# Tuning an antibody Fv against an Archangium serine/threonine protein kinase

Target, a serine/threonine protein kinase from Archangium (possibly a single domain; its residues carry no prefix): MSPDGTPLPQDCPREALEAMAEMGIGPSASIESMSVIMDERWGESGKTRLVEGPVVGYLYEPYRQLPRRTRLFGQVWTGGEMVIVRYDAIQVPGGSRRPICAEADDSGGQEKDPASPRGVAIIPDNVAAVRLVARYGEIDPSRPPGRLYIYRDINDLPPKVRERLKK

Starting Fv, the initial working design (H: heavy, L: light, each numbered sequentially): VH: EVQLQQSGVELVRAGSSVKMSCKASGYDFAYYLMNWVKQRPGQGLEWIGYNFLKRGRITYNEKFKGKTTLTVDKSSNTAYMQLRSLTSEDSAVYFCARDSISYDELGLDYWGQGTTLTVSS VL: DIQMTQIPSSLSASLGDRVSISCRASQDILKQVNWYQQKPDGTIKLLIYFASNLHSGVPSRFSGSGSGTDYSLTISNLEQEDIATYFCQQDAMSPFTFGGGTKLEIK

Predicted structure:
């Protein structure tokens, strides 16, 4: 744990690397990302409140041989300026859990709303690009923070999202 | 109320291009997949692809990848499909249809009225 | 591509009848099948999603069932307004493929 309660970089376990290879997926396709709803409890639009702790997301598009609605299991960290979501298991509908290593956004986090309460990340929406990784938390300083929660002007938000923010 | 209003009937010459529109209202356009579907007379439905504005992502049925270009205009909540190098096989009704990405409601839940394209020689 | 084989291609039935339409996928689609109704005027509506869930506003005489590769749409107590062509579709894997359709006529 870093001083602000964010997780440290961590190597993907060999078991997970082997499972991903068996599924025909893995870090070698790092340019490609999975199209994920980060928390199945929250809708596809409007502000999302990610609670620190366990999380279940899902694919809203197929990815390689993984069908639509495949679930991802992981963890949310909200202690830093960035929300961090790491998934360590996947489950094809009707199948068993398989280990993976994946994380939301390229740099390991989305910037949370400054008004976020302790233990909660208020972010613009529940939609993320999620990458399969060989190591969690590798920072690429040439990449900007995730664009899904960076707004230049509140009036650029969809009307429904803008109304939710005003309360 | 969710509505998808498509552009009108198109009669065009073989070899030319056409661009048809689908204007969305009653929901947040950026957060749903806008799909396109082809129906030739007396035949079934073929999925062409979709555009997802929020992610800037376009996915095509490989069969249509060289034939079609899918675009969106955020400011007008309008999706477009361009067909090029038209032949008689492109004569069909083309539908736009919204796909919800909510886990419990996935599917083409609202459809436009269709745009009839007739390609003449 | 996942092939969706829909039978019968046409169906003639009487008011009040119970009819079933079959859809078979070329591989397991994990209940990821939707059913659509196309009225004679060409308009299309979603009836059933995820094999068995009734879309909002659809009469309860419509139902869906199935698993694996075999799915069906059932219409109980057939009504005049049910004259239409019915299509199944899988949305598990790209491209999202449709069945060939079933044209329902009333005797």
């Amino acid at each position: 744990m870093s001083p602000d309660g964010t997780p440290l970089p961590q190597d993907c376990p060999r078991e997970a690397l082997e499972a991903m290879a068996e599924m025909g997926i893995g870090p070698s396709a790092s340019i490609e990302s999975m199209s994920v709803i980060m928390d199945e409890r929250w809708g596809e639009s409007g502000k999302t409140r990610l609670v620190e702790g366990p999380v279940v997301g899902y694919l809203y598009e197929p990815y390689r041989q993984l069908p639509r609605r495949t679930r991802l299991f992981g963890q949310v960290w909200t202690g830093g300026e960035m929300v961090i979501v790491r998934y360590d298991a996947i489950q094809v509908p009707g199948g068993s859990r398989r280990p993976i290593c994946a994380e939301a956004d390229d740099s390991g986090g989305q910037e949370k709303d400054p008004a976020s309460p302790r233990g909660v990340a208020i972010i613009p929406d529940n939609v993320a690009a999620v990458r399969l990784v060989a190591r969690y938390g590798e920072i690429d300083p040439s990449r900007p923070p995730g664009r899904l929660y960076i707004y230049r002007d509140i009036n650029d938000l969809p009307p429904k999202v803008r109304e939710r923010l005003k309360k | 109320e969710v509505q998808l209003q498509q552009s009108g009937v198109e009669l065009v010459r073989a070899g030319s291009s056409v661009k048809m529109s689908c204007k969305a209202s009653g929901y947040d356009f950026a957060y749903y997949l806008m799909n396109w579907v082809k129906q030739r007379p007396g035949q079934g439905l073929e999925w062409i692809g979709y555009n997802f504005l929020k992610r800037g992502r376009i996915t095509y049925n490989e069969k249509f990848k060289g034939k079609t270009t899918l675009t969106v205009d955020k400011s007008s909540n309008t999706a477009y499909m361009q067909l090029r190098s038209l032949t008689s096989e492109d004569s069909a009704v083309y539908f736009c249809a919204r796909d919800s990405i909510s886990y419990d409601e996935l599917g083409l839940d609202y459809w436009g009225q269709g745009t009839t394209l007739t390609v003449s020689s | 591509d996942i092939q969706m084989t829909q039978i019968p291609s046409s169906l003639s039935a009487s008011l009040g009848d119970r009819v079933s339409i079959s859809c078979r996928a070329s591989q397991d689609i994990l209940k990821q099948v939707n059913w659509y109704q196309q009225k004679p005027d060409g308009t299309i509506k979603l009836l059933i999603y995820f094999a068995s869930n009734l879309h909002s506003g659809v009469p309860s005489r419509f139902s869906g069932s199935g698993s694996g590769t075999d799915y069906s749409l059932t219409i109980s107590n057939l009504e005049q307004e049910d004259i239409a062509t019915y299509f199944c579709q899988q949305d598990a894997m790209s491209p999202f493929t449709f069945g060939g359709g079933t044209k329902l006529e009333i005797k």

All structures and outcomes here are computed, and none has been tested experimentally.

## Variant 1: CDR-H2 and CDR-H3

H:Arg55Lys/H:Asp99Glu/H:Ser102Thr/H:Tyr103Ser ranks worse than the starting design. H:Lys55 finds a salt bridge to Asp125, and H:Glu99 preserves the one to Arg68. However, H:Tyr103 lies against Tyr58, Arg69 and Arg71 and hydrogen-bonds to Tyr58 through the backbone, whereas the small serine only grazes Tyr58. The pose also shifts, so the cost is hard to pin on one mutation.

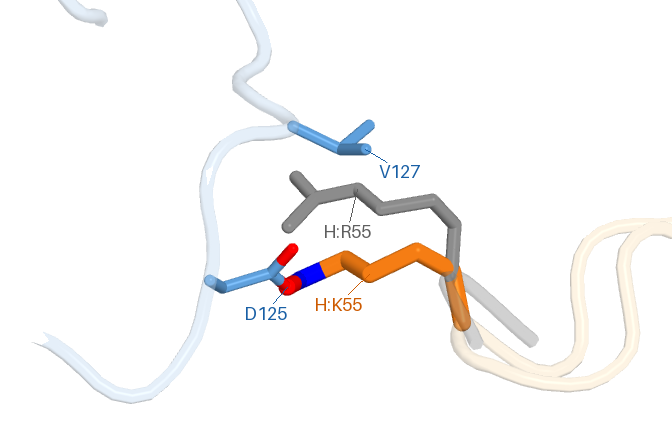
H:Arg55Lys near Asp125 and Val127, with the old binder overlaid on the new pose (old side chain gray, new orange, target blue). The close-ups each come from a single predicted structure, whose polar contacts are dashed; a bond that most other predictions lack is treated as absent in the text.

## Variant 2: CDR-H2, CDR-H3 and CDR-L3

H:Arg57Tyr/H:Tyr103Met/L:Asp91Gly/L:Phe96Arg is strongly disfavored by the calculation. H:Met103 retains much of the tyrosine's packing, but H:Tyr57 gives up the salt bridge to Glu61, and L:Gly91 those to Arg68 and Arg69. L:Arg96 pairs with Glu61, yet puts a positive charge where phenylalanine rested against Arg68. Removing an acid and adding a base beside these arginines is a likely source of trouble.

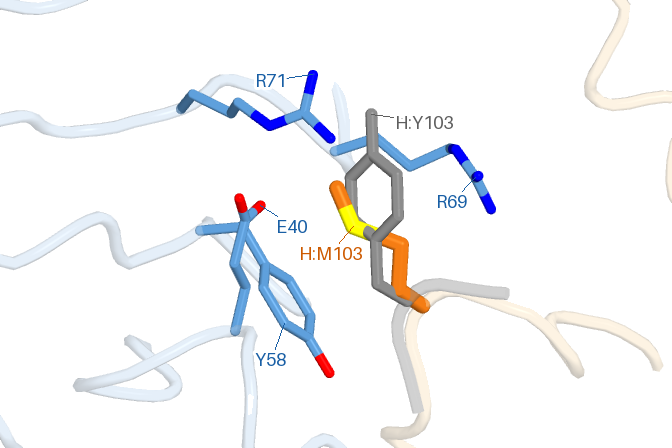
H:Tyr103Met with Glu40, Tyr58, Arg69 and Arg71.

## Variant 3: CDR-H1, CDR-H3 and CDR-L3

H:Tyr32Phe/H:Tyr103Phe/H:Gly107Arg/L:Ser94Ala ranks about level with the working design and is not kept. H:Phe103 reproduces the tyrosine's contacts, suggesting that the hydroxyl adds little. H:Phe32 loses the hydrogen bond to Glu44 at no evident net cost, while H:Arg107 and L:Ala94 hardly reach the target.

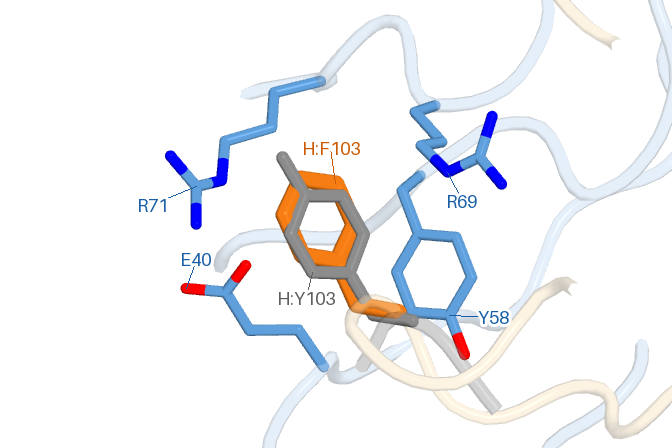
H:Tyr103Phe beside Glu40, Tyr58, Arg69 and Arg71.

## Variant 4: CDR-H2, CDR-H3, CDR-L1 and CDR-L3

H:Arg57His/H:Tyr103Glu/L:Leu30His/L:Ala92Ser leaves predicted affinity essentially unchanged, so the starting design stays. H:His57 holds Glu61 by a hydrogen bond instead of a salt bridge, and L:Ser92 keeps the main-chain bond to Arg68. H:Glu103 abandons nearly all the tyrosine's contacts. A new bond from L:His30 to the Pro93 backbone and a salt bridge from H:Arg55 to Asp125 may compensate.

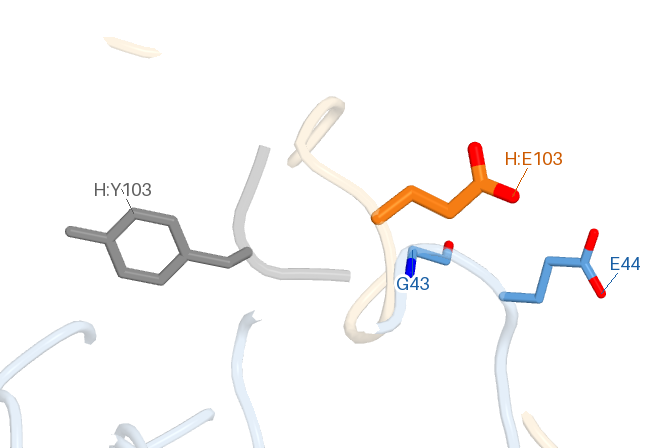
H:Tyr103Glu with Gly43 and Glu44, the old binder overlaid on the new pose.

## Variant 5: CDR-L3

L:Asp91Glu is predicted to improve binding and becomes the working design. The aspartate pairs with both Arg68 and Arg69, the longer glutamate only with Arg68. Elsewhere, H:Ser100 gains a backbone hydrogen bond to Arg68, and H:Tyr31 and H:Lys54 settle against Val127, although H:Tyr32 loses its bond to Glu44. The extra methylene may let the Fv seat better while keeping an acid at this basic patch.

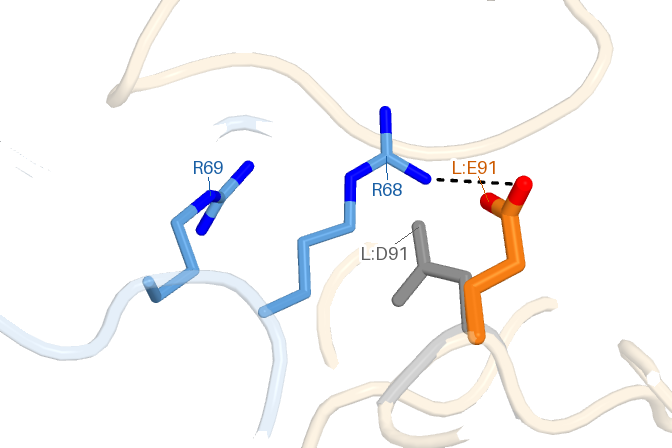
L:Asp91Glu next to Arg68 and Arg69.

## Variant 6: CDR-H2 and CDR-H3

H:Phe52Tyr/H:Ser100Gly/H:Ser102Arg/H:Tyr103Arg underperforms the working design in silico. H:Tyr52 still meets Tyr60 but loses Val127. H:Arg103 keeps only the packing against Tyr58, and H:Arg102 leans on Gly43. Neither arginine finds a salt bridge to offset bringing positive charge toward Arg69 and Arg71, which may contribute, as may H:Tyr31 losing several contacts.

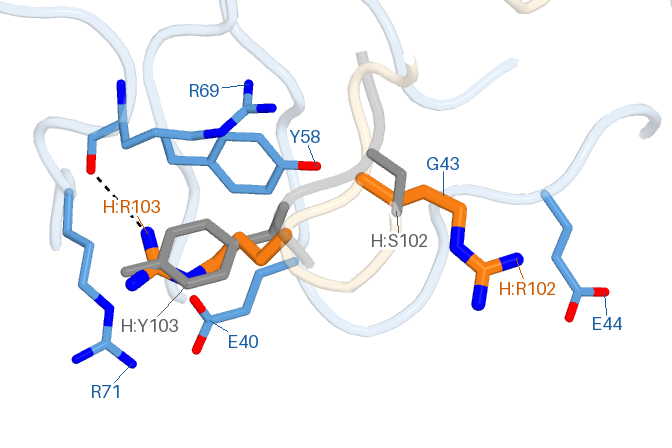
H:Ser102Arg and H:Tyr103Arg among Glu40, Gly43, Glu44, Tyr58, Arg69 and Arg71.

## Variant 7: CDR-H2, CDR-H3 and CDR-L3

H:Phe52Val/H:Lys54Ser/H:Asp99Lys/L:Met93Glu is expected to reduce affinity sharply. No reliable pose emerges, so only the old contacts offer clues. Smaller residues replace H:Phe52 and H:Lys54, which both cover Val127, and a charge replaces the methionine lying on Gln65 and Pro67. H:Asp99Lys turns a salt-bridge partner of Arg68 into a potential source of repulsion.

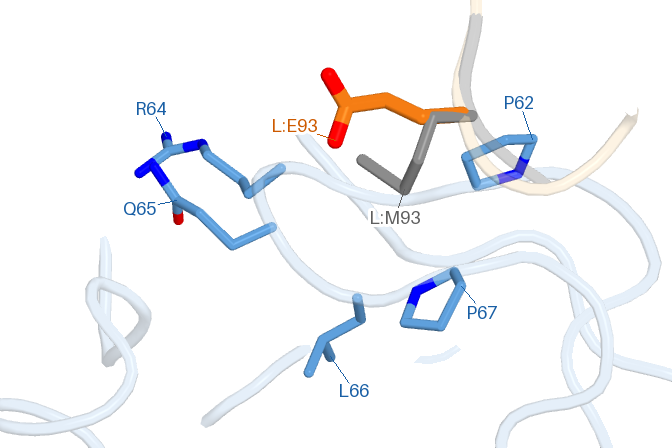
L:Met93Glu overlaid on the earlier design's pose, with Pro62, Arg64, Gln65, Leu66 and Pro67.

## Variant 8: CDR-H2, CDR-H3 and CDR-L1

With H:Arg57Lys/H:Asp99Ala/H:Glu105Lys/L:Leu30Tyr, the ranking hardly moves and the working design stands. H:Lys57 keeps the Glu61 salt bridge and adds a hydrogen bond to Ser35. L:Tyr30 extends the leucine's coverage of Pro67 and Pro93 to Val92, and H:Lys105 retains the backbone bond to Arg69. These gains may balance the Arg68 salt bridge that H:Ala99 gives up, which appears dispensable in this combination.

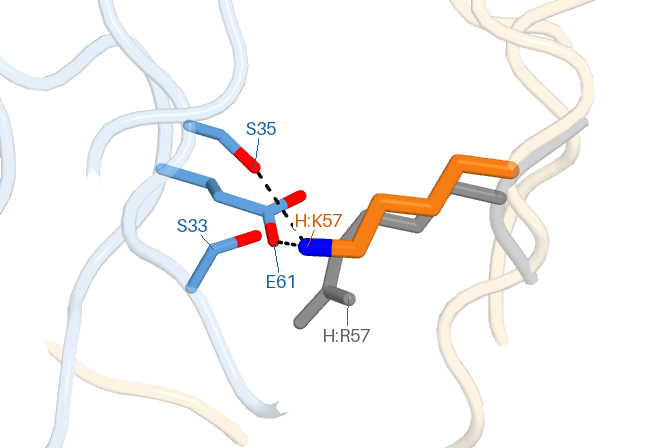
H:Arg57Lys with Ser33, Ser35 and Glu61.

## Variant 9: CDR-H2 and CDR-H3

H:Tyr50Asn/H:Thr59Tyr/H:Ile101Tyr/H:Asp104Glu ranks far worse, and its pose is too uncertain to interpret. In the working design, H:Tyr50 and H:Thr59 both hydrogen-bond to Glu61, H:Ile101 fits among Ile37, Glu44 and Tyr60, and H:Asp104 makes no lasting contact. Changing the reach of the Glu61 donors could break their bonds, and a tyrosine may be too large for the isoleucine's space.

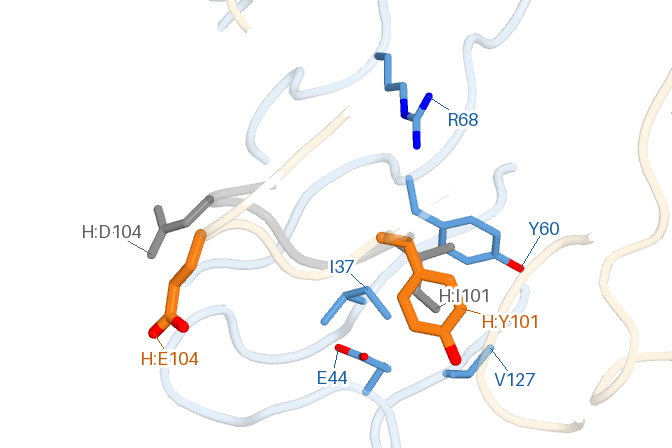
H:Ile101Tyr and H:Asp104Glu overlaid on the earlier design's pose, with Ile37, Glu44, Tyr60, Arg68 and Val127.

## Variant 10: CDR-H2, CDR-H3 and CDR-L1

H:Thr59Ile/H:Ser100Gly/H:Tyr103Lys/L:Gln32Leu is predicted to impair binding. H:Ile59 lacks the hydroxyl that bonds to Glu61. L:Leu32 still lies against Arg68 and Arg69 but cannot make glutamine's hydrogen bond to the Arg68 backbone. H:Gly100 keeps its main-chain bond, while H:Lys103 trades Arg69 for Glu40. The lost polar contacts plausibly matter, since similar bulk does not replace a hydrogen bond.

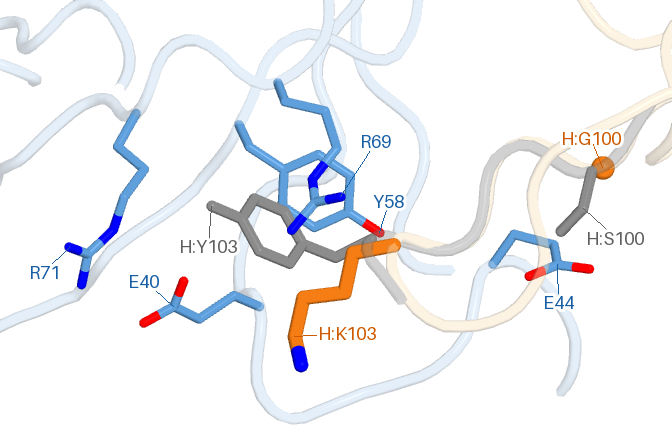
H:Tyr103Lys and H:Ser100Gly with Glu40, Glu44, Tyr58, Arg69 and Arg71.

## Variant 11: CDR-H1, CDR-H3 and CDR-L3

For H:Leu33Phe/H:Ser100Ile/L:Ala92Ser/L:Phe96Met, the calculation predicts much weaker binding and gives no dependable pose. H:Leu33, H:Ser100 and L:Ala92 all sit by Arg68, and L:Phe96 rests on Pro62. L:Ser92 is tolerated in variant 4, so crowding near Arg68 by phenylalanine and isoleucine, or loss of the ring on Pro62, seems more likely.

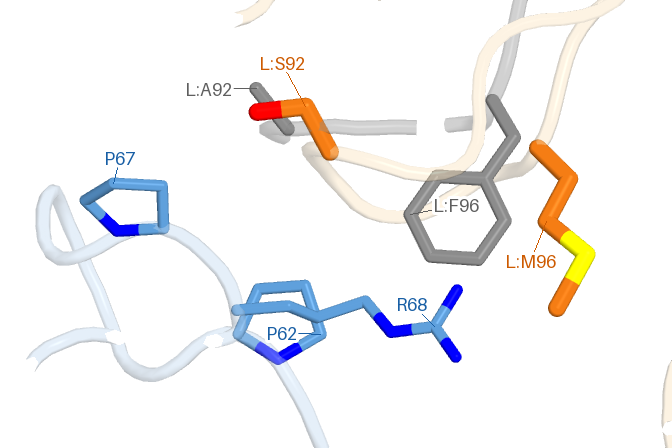
L:Ala92Ser and L:Phe96Met with Pro62, Pro67 and Arg68.

## Variant 12: CDR-H1, CDR-H3 and CDR-L3

H:Asp28His/H:Tyr31His/H:Tyr103Glu/L:Ala92Met is disfavored by the calculation. H:His31 makes new hydrogen bonds to Glu44 and Tyr60 but loses the tyrosine's reach to Asp125 and Val127. H:His28 stays peripheral, and L:Met92 adds packing on Pro67. H:Glu103 disengages, and H:Ser100 and H:Ile101 lose contacts too. Since H:Glu103 also appears in the neutral variant 4, its cost probably depends on the accompanying mutations.

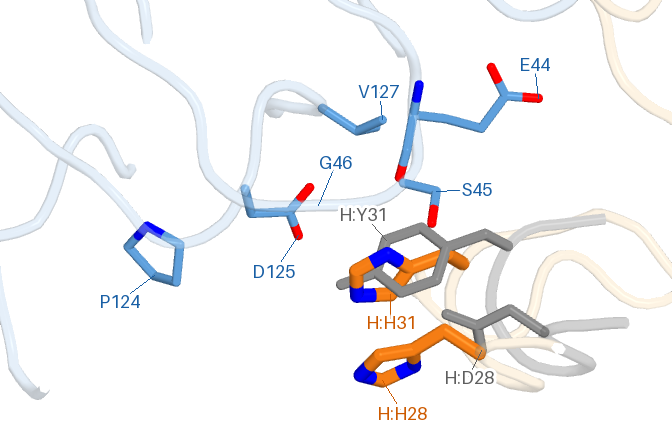
H:Tyr31His and H:Asp28His with Glu44, Ser45, Gly46, Pro124, Asp125 and Val127.

## Variant 13: CDR-H2 and CDR-L3

H:Lys54Leu/H:Gly56Asp/L:Met93Tyr/L:Ser94Phe outperforms the working design in silico and replaces it. Where serine only brushes Pro62, L:Phe94 covers Glu61 and Pro62, and L:Tyr93 takes over the contact with Pro67. Aromatic faces pack well against proline rings, which may explain the gain. H:Leu54 exchanges the Asp125 salt bridge for packing, H:Asp56 makes no steady contact, and L:Glu91 now reaches Arg69 too. No mutation is isolated here.

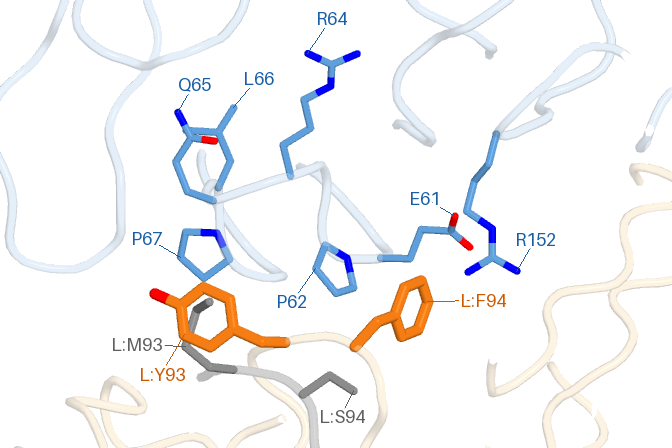
L:Met93Tyr and L:Ser94Phe with Glu61, Pro62, Arg64, Gln65, Leu66, Pro67 and Arg152.

## Variant 14: CDR-H2, CDR-H3 and CDR-L1

H:Arg55Ile/H:Ser102Thr/H:Tyr103Trp/L:Gln32Phe ranks far below the working design, with no trustworthy pose. Isoleucine cannot make H:Arg55's salt bridge to Asp105 or its bonds to the Val127 and Leu148 backbones, and phenylalanine cannot make L:Gln32's bonds to Arg68 and Arg69. Larger rings at both H:103 and L:32 may also crowd Arg69, which the original residues both touch.

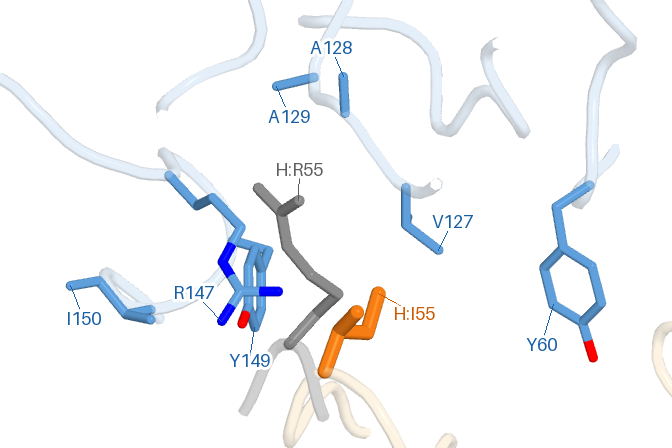
H:Arg55Ile with Tyr60, Val127, Ala128, Ala129, Arg147, Tyr149 and Ile150.

## Variant 15: CDR-H3

H:Tyr103Leu makes no appreciable difference to predicted binding, and the tyrosine stays. Leucine keeps the packing on Tyr58 and Arg69 and the backbone bond to Tyr58, while losing Arg71 and the backbone bond to Arg69. This single mutation suggests that a medium-sized nonpolar side chain can do the job without an aromatic ring.

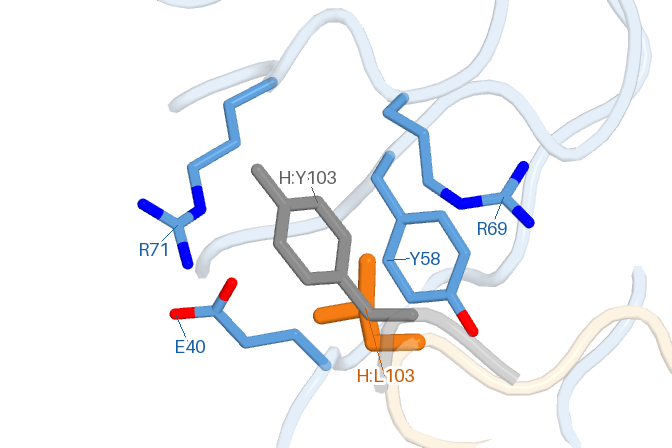
H:Tyr103Leu beside Glu40, Tyr58, Arg69 and Arg71.

## Variant 16: CDR-H2, CDR-H3 and CDR-L1

H:Arg55Ile/H:Arg57Lys/H:Leu106Gly/L:Leu30Tyr is expected to enhance affinity and is carried forward. H:Ile55 gives up the arginine's polar contacts but packs against Val127 and Ile150 and removes a positive charge near Arg147. It therefore seems unlikely to explain variant 14 on its own. H:Lys57 again bonds to Ser35 and Glu61, despite nearby Arg152, and L:Tyr30 again adds Val92. H:Gly106 loses most of the leucine's contact with Arg69. Broader nonpolar packing may drive the gain, though the credit cannot be divided.

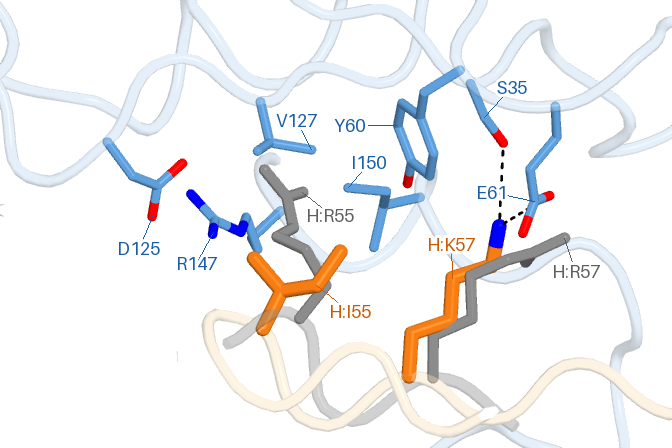
H:Arg55Ile and H:Arg57Lys with Ser35, Tyr60, Glu61, Asp125, Val127, Arg147 and Ile150.

## The final design and what the target wants

The best design combines the mutations of variants 5, 13 and 16. It ranks far better than the start, with a confidently predicted interface.

Final sequences: VH: EVQLQQSGVELVRAGSSVKMSCKASGYDFAYYLMNWVKQRPGQGLEWIGYNFLLIDKITYNEKFKGKTTLTVDKSSNTAYMQLRSLTSEDSAVYFCARDSISYDEGGLDYWGQGTTLTVSS VL: DIQMTQIPSSLSASLGDRVSISCRASQDIYKQVNWYQQKPDGTIKLLIYFASNLHSGVPSRFSGSGSGTDYSLTISNLEQEDIATYFCQQEAYFPFTFGGGTKLEIK

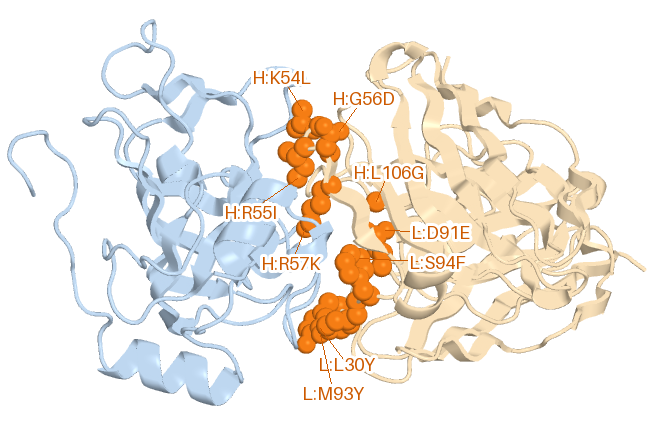
The whole final complex, with the target pale blue, the binder pale orange and side chains that differ from the start as orange spheres.

The predictions favor acidic and hydrogen-bonding partners around Arg68 and Arg69: glutamate at L:91, glutamine at L:32 and, less critically, aspartate at H:99. Backbone bonds from L:Ala92, H:Tyr103 and H:Glu105 complete this site. Glu61 is best served by donors, namely H:Tyr50, H:Thr59 and a basic residue at H:57.

Around these polar anchors, the favored designs place aromatics at L:30, L:93 and L:94 over Pro62, Pro67 and Pro93. Nonpolar residues at H:52, H:54, H:55 and H:101 cover Trp42, Tyr60, Val127 and Ile150. At H:103, tyrosine, phenylalanine and leucine fare alike against Tyr58 and Arg69.

The calculations argue against positive side chains pointing at Arg68, nonpolar replacements for L:Gln32 or H:Thr59, extra bulk at H:100 to H:102, and replacing L:Phe96. Each of these warnings comes from variants with several mutations, so treat them as inferences.